Student: The target is an amino acid-binding protein from the PVC group: MNNIRQLSVFLENRPGHLGQVCRALAGAGINIVTMTLADTTEFGIIRLIIREWREAKDILERAGFTVKATDVLAIEVADEPGGLEAVLRTAAGAGLSVEYMYAFARGTGNKAMIVICFDDPAAAAAALRTAGAGVISAEEFYSEKQK

The starting minibinder is: SRRARLLEELLEILIAVRARLSDPRYARIAELAIAAVERLIREAEEGIDDPETRRSARQTIQQIKEFVDLAADEIPEDKKERLRRVLEELRRAS

Predicted structure:
Amino acid sequence: MNNIRQLSVFLENRPGHLGQVCRALAGAGINIVTMTLADTTEFGIIRLIIREWREAKDILERAGFTVKATDVLAIEVADEPGGLEAVLRTAAGAGLSVEYMYAFARGTGNKAMIVICFDDPAAAAAALRTAGAGVISAEEFYSEKQK
Amino acid sequence: SRRARLLEELLEILIAVRARLSDPRYARIAELAIAAVERLIREAEEGIDDPETRRSARQTIQQIKEFVDLAADEIPEDKKERLRRVLEELRRAS
């Protein structure tokens, strides 16, 4: 399996809930690779990328949080004008819809890492790989030592 | 307007779904989703359409879609189909 698992944690809009999620994971020694928050007045969703996602999901559920695992794609794009646009154009040509996306820096190099949730993650992975897009496997994504 | 009708339909379905949910955590999220749709209806009725309000509305619709997927096994198939259709139409109408 090459897709990344994202955890989506549903939160009421109350102070301290994000901190509670972070503390529960830290207490178990679990590192969060990246995180983003999508919130509104009434409630929010924390999106977490974690190597130990099965253990993390169990921990958060036991702590009382409502958690869903979702397949997402990690895509490496050139940090140049049009890099992301080319990926999106390929996906649109294959009839795929982007539900949401978020970026995070990988540290070094002239490449950006984009996490994208598609309506059909398996079809998206296949179409993008066939088109030569830089879809990153879960194994490669979580590697700490890259050349 | 078409958007206002879709929001009213979404609200109606969410209320019906809430009444059938057995998991208290899903029921609570459904209550929050209902409150969020009521806010969107009020904003539409008041003519509030600034860019931040539009962004918040789109985010709310996406969050409700994610909730429907989370609770899918507890939602009757006919209501689930209606929810997904209305949510997708709202996304496209944004």

Nothing here is measured in a lab; structures and outcomes alike are computed predictions.

Any binding penalty from Q62L with L70Y? Binder Q62 rests against target Y100, and binder L70 against target F10, T66 and K68.

Tutor: Yes, a predicted penalty. L62 shifts to target E99 and Y70 adds target V67, but binder Q63 loses its hydrogen bond to target F43's backbone. The bulkier tyrosine may displace helix 3.

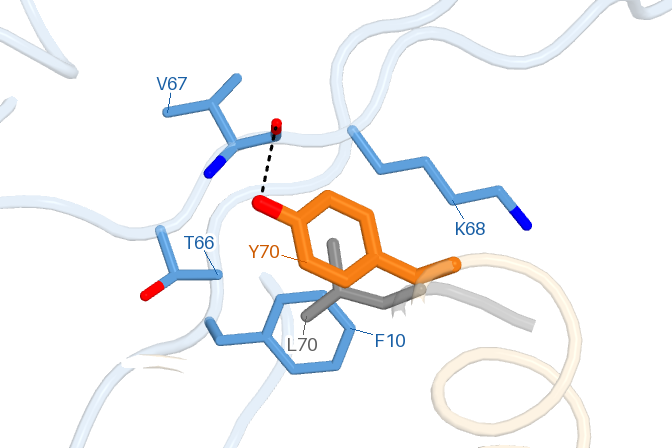
L70Y beside target F10, T66, V67 and K68, with the old side chain gray, the new orange and target residues blue. Only one of the repeated predictions is pictured each time, with dashes for its possible hydrogen bonds; the text counts only contacts that most of the models share.

Student: Might A36L with R39E bind more poorly? In helix 2, A36 touches target E42 and R39 forms a salt bridge with it.

Tutor: Yes, poorer binding is expected. L36 reaches target T40 and F43, and E39 hydrogen-bonds to target T41, but repulsion now probably replaces the attraction to E42.

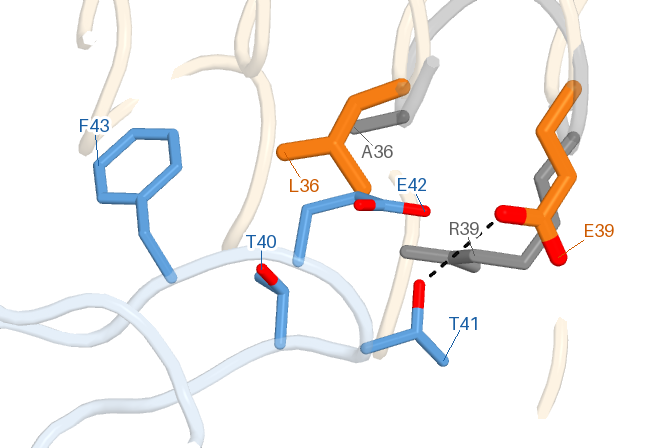
A36L and R39E beside target T40, T41, E42 and F43.

Student: Is A36N with D69Y worth pursuing? A36 meets target E42, while D69 grazes target K68.

Tutor: No, predicted binding is far worse. The mutant cannot be placed reliably, so no contacts explain why.

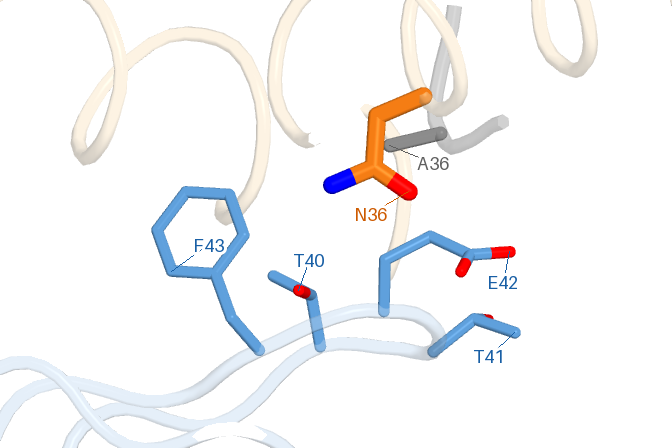
A36N beside target T40, T41, E42 and F43.

Student: Is A33F with R84F likely to gain or lose affinity? A33 just brushes target F43; R84, in helix 4, makes no lasting contact.

Tutor: It is predicted to gain, and becomes the baseline. Binder F33 and I29 now press against target F43. Burying that aromatic ring plausibly helps, though F84, still off the interface, could contribute.

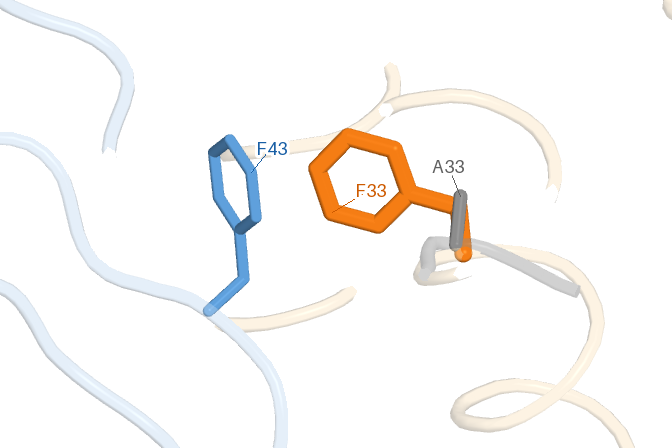
A33F beside target F43.

Student: Any penalty from F33D with K65R? F33 lies against target F43, and K65 pairs with target E99.

Tutor: Yes, a large predicted one, with no trustworthy placement. Arginine keeps the positive charge, so the likelier cause is putting charged aspartate beside a hydrophobic ring.

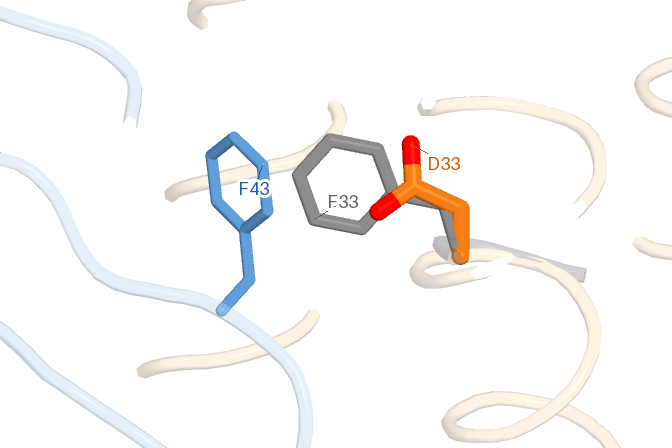
F33D beside target F43, laid onto the earlier design's pose.

Student: Might T60S with L70A weaken binding? T60 grazes target T40, and L70 covers target F10, T66 and K68.

Tutor: Yes, weaker binding is expected. S60 still grazes T40, while A70 loses T66. Alanine may be too small to cover this patch.

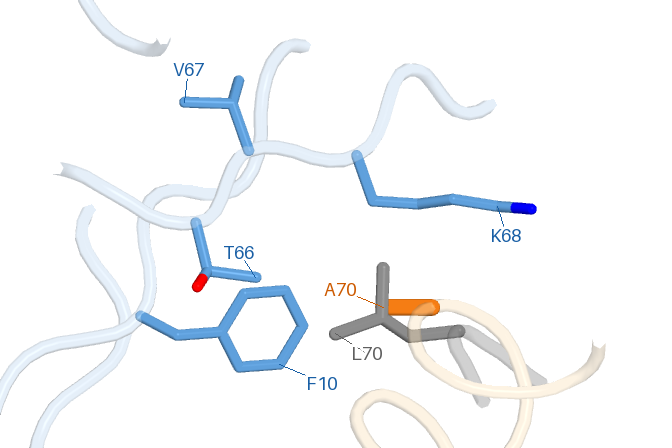
L70A beside target F10, T66, V67 and K68.

Student: Is F33M with L70F worth pursuing? F33 contacts target F43, and L70 that same patch.

Tutor: No, it is predicted to bind far worse. M33 keeps F43, but binder I29 loses it, and F70 trades target F10 for V67. Position 70 may suit leucine's size and shape, though losing the ring at 33 could also matter.

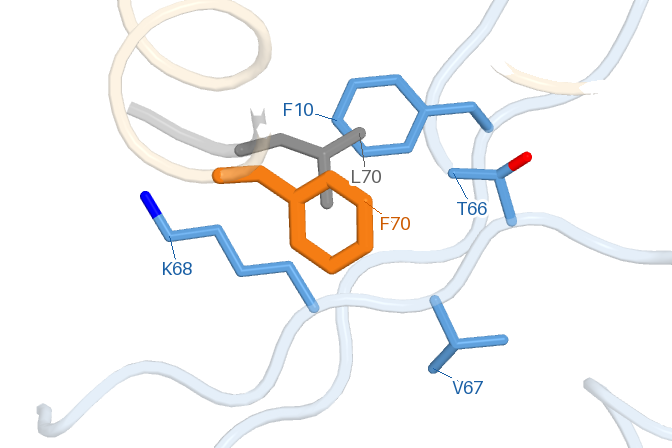
L70F beside target F10, T66, V67 and K68.

Student: Should Q59I with T60S gain or lose affinity? Q59 touches target A38 and T40 and hydrogen-bonds to target D39's backbone; T60 skims T40.

Tutor: A gain is predicted, so both changes join the baseline. I59 keeps A38 and T40 without the hydrogen bond, and S60 stays marginal. A branched hydrophobic side chain may fit this target surface better, though neither change is isolated.

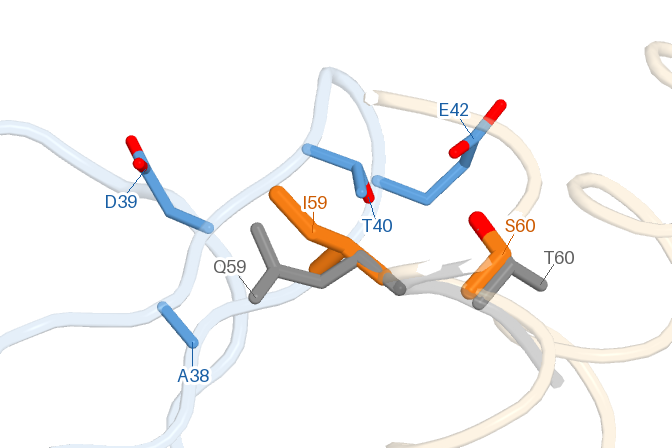
Q59I and T60S beside target A38, D39, T40 and E42.

Student: Any binding cost from R28K with S60K? R28 forms a salt bridge with target E12, and S60 brushes target T40 and E42.

Tutor: Yes, a large predicted cost, even though K60 gains salt bridges to target D39 and E42. K28 keeps E12 but nears the target's positive R14, and binder I59 loses target A38. Repulsion or crowding may outweigh the new bonds.

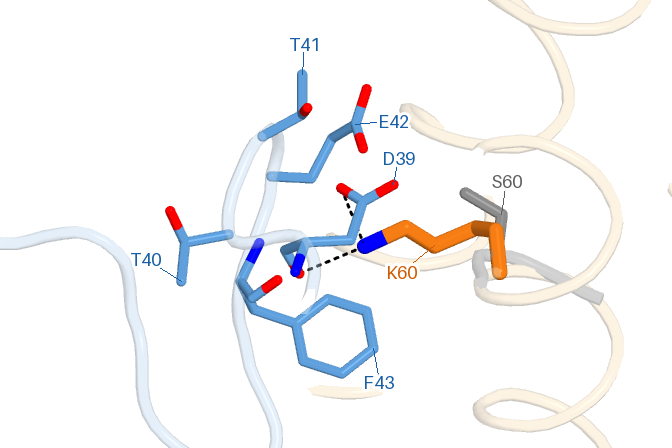
S60K beside target D39, T40, E42 and F43.

Student: Might A57L with Q63T bind more poorly? A57 has no stable contact. Q63 hydrogen-bonds to the target backbone at A38 and F43, and touches target F43 and I45.

Tutor: No, it is expected to bind better, and both changes enter the baseline. L57 stays off the interface. T63 gives up those bonds but nestles among target F10, F43 and I45, while binder I29 and F33 also reach F10. A compact residue may let these hydrophobic surfaces close together, though L57 could help indirectly.

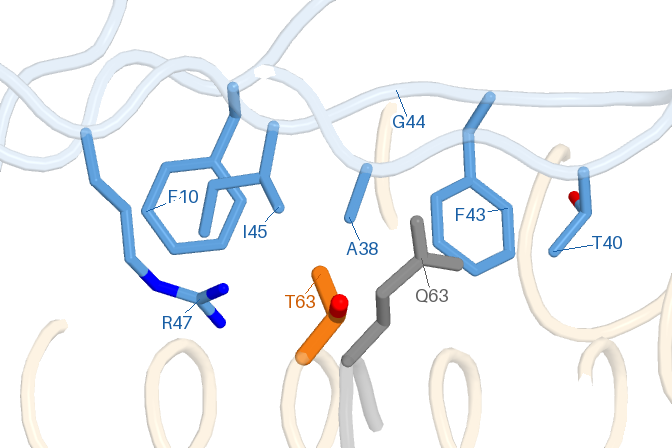
Q63T beside target F10, A38, F43 and I45.

Student: Is R28Q with E66R worth pursuing? R28 pairs with target E12. E66 pairs with target R47, hydrogen-bonds to target S8 and touches target F10.

Tutor: No, modelled binding is far worse, and the binder sits differently. Q28 now meets target R47 and Y100, while R66 pairs with target E12 near R14. The original charge pairs probably help set the orientation.

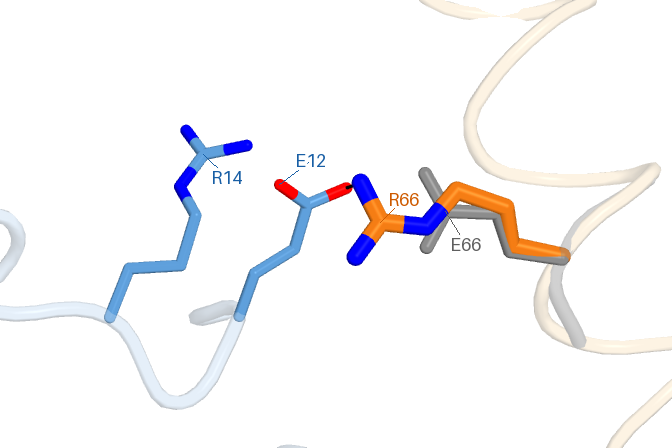
E66R beside target E12 and R14, with the old binder laid onto the new pose.

Student: Would S60V with Q62V gain or lose affinity? S60 skims target T40 and F43; Q62 hydrogen-bonds to target E99's backbone.

Tutor: Likely neither; predicted affinity holds and the baseline stays. V60 meets target F43 and V62 target Y100, while binder E66 loses target F10. These exchanges may cancel.

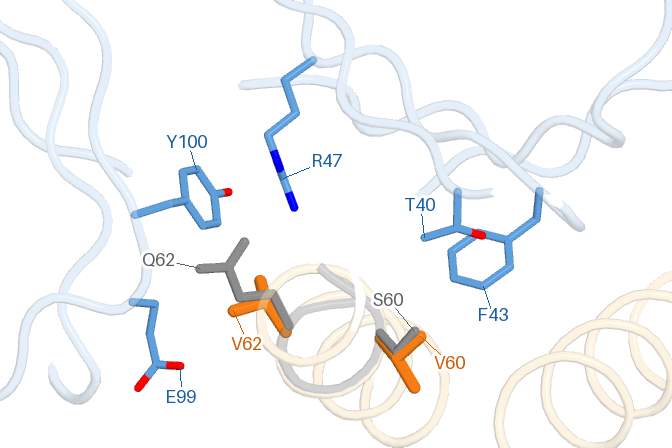
Q62V and S60V beside target T40, F43, E99 and Y100.

Student: Any penalty from R25F with L32N? R25 touches target G64 and hydrogen-bonds to target E61's backbone; L32 lies against target E12 and F43.

Tutor: None predicted, and no bonus either, so neither is kept. F25 retains G64, and N32 hardly reaches the target. The lost contacts seem dispensable.

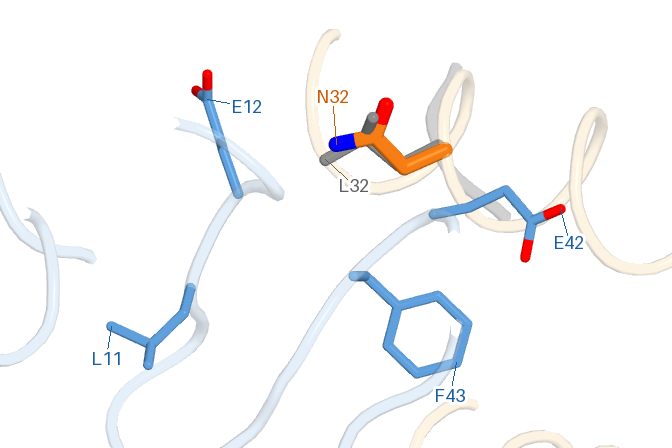
L32N beside target E12, E42 and F43.

Student: Might R25Q with K65I bind less well? R25 contacts target E61 and G64, and K65 has its salt bridge to target E99.

Tutor: No, similar binding is expected, and the baseline stands. Q25 hydrogen-bonds to target T66 and the G64 backbone, while I65 loses contact. That salt bridge may add little, or the new bonds may compensate.

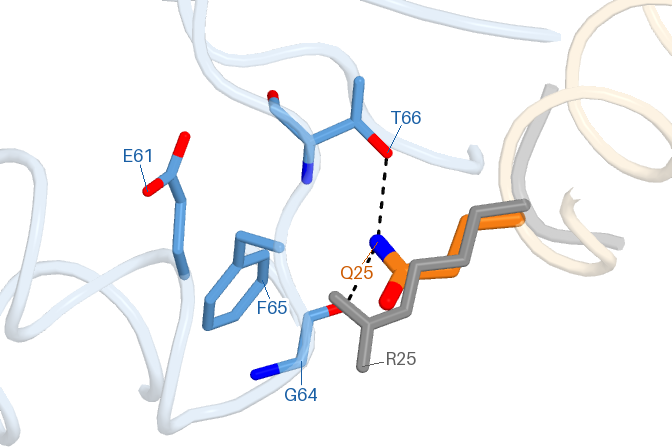
R25Q beside target E61, G64, F65 and T66.

Student: Is R39L with T63Y worth pursuing? R39 pairs with target E42, and T63 sits among target F10, F43 and I45.

Tutor: No, predicted binding is worse. L39 loses the salt bridge. Y63 keeps its neighbours, but binder F33 loses both F10 and F43, suggesting that tyrosine crowds it out. Either change could be responsible.

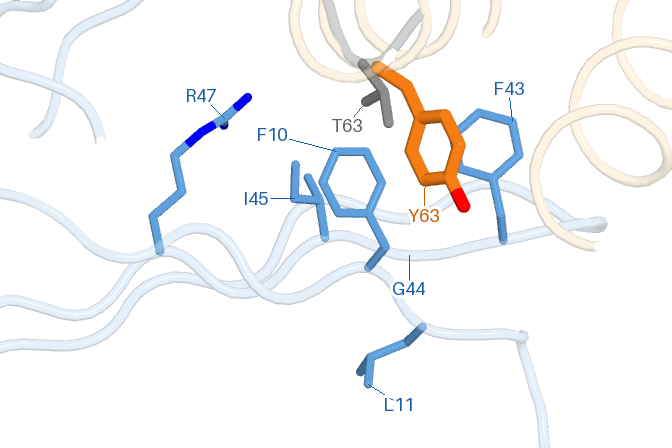
T63Y beside target F10, F43, I45 and R47.

Student: Is I29L with R92E likely to gain or lose affinity? I29 touches target F10 and T66; R92, in helix 4, has no lasting contact.

Tutor: Neither, by the prediction, so the baseline remains. L29 keeps both contacts and E92 stays off the interface. A similarly sized hydrophobic residue apparently serves equally well.

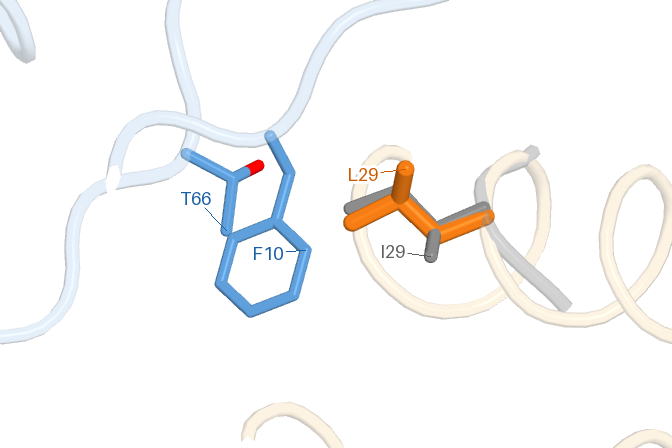
I29L beside target F10 and T66.

Student: Any penalty from R25G with S56A? R25 meets target E61 and G64, and S56 grazes target T40.

Tutor: No penalty is predicted, and no benefit. G25 only brushes target T66, and A56 still grazes T40. As with phenylalanine and glutamine, the side chain at 25 seems to matter little.

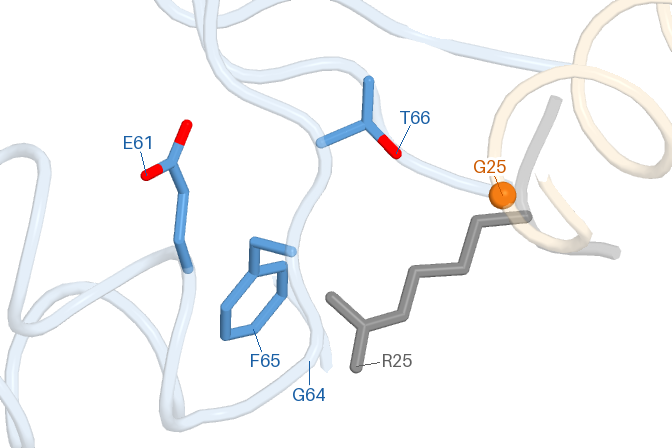
R25G beside target E61, G64, F65 and T66.

Student: Which design comes out best?

Tutor: The baseline carrying A33F, A57L, Q59I, T60S, Q63T and R84F. It has a confidently modelled interface and is predicted to bind far better than the start: SRRARLLEELLEILIAVRARLSDPRYARIAELFIAAVERLIREAEEGIDDPETRRSLRISIQTIKEFVDLAADEIPEDKKERLFRVLEELRRAS

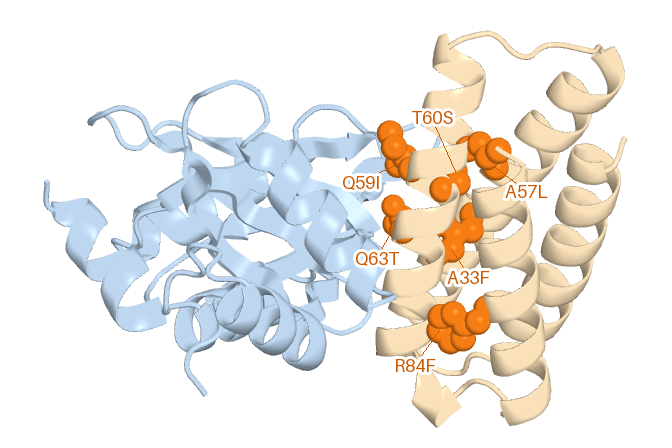
The final complex, with the target pale blue, the binder pale orange and side chains that differ from the start as orange spheres.

Student: What does this target want from a binder?

Tutor: The changes come in pairs, so individual roles are inferred. The predictions favor hydrophobic cover from helices 2 and 3 over target F10, F43 and I45. On the binder, that means an aromatic ring at 33, compact threonine at 63, isoleucine or leucine at 29, and leucine at 70, with isoleucine at 59 against target A38 to T40.

Around that core, they favor keeping binder R28, R39 and E66 paired with target E12, E42 and R47, respectively. Binder positions 25, 32 and 65 appear more forgiving.

They argue against reversing those paired charges, enlarging alanine 36, or placing an acid at 33, lysine at 60, a bulky ring at 63, or a ring or alanine at 70. Extra contacts do not ensure better predicted binding, especially when they disturb existing ones.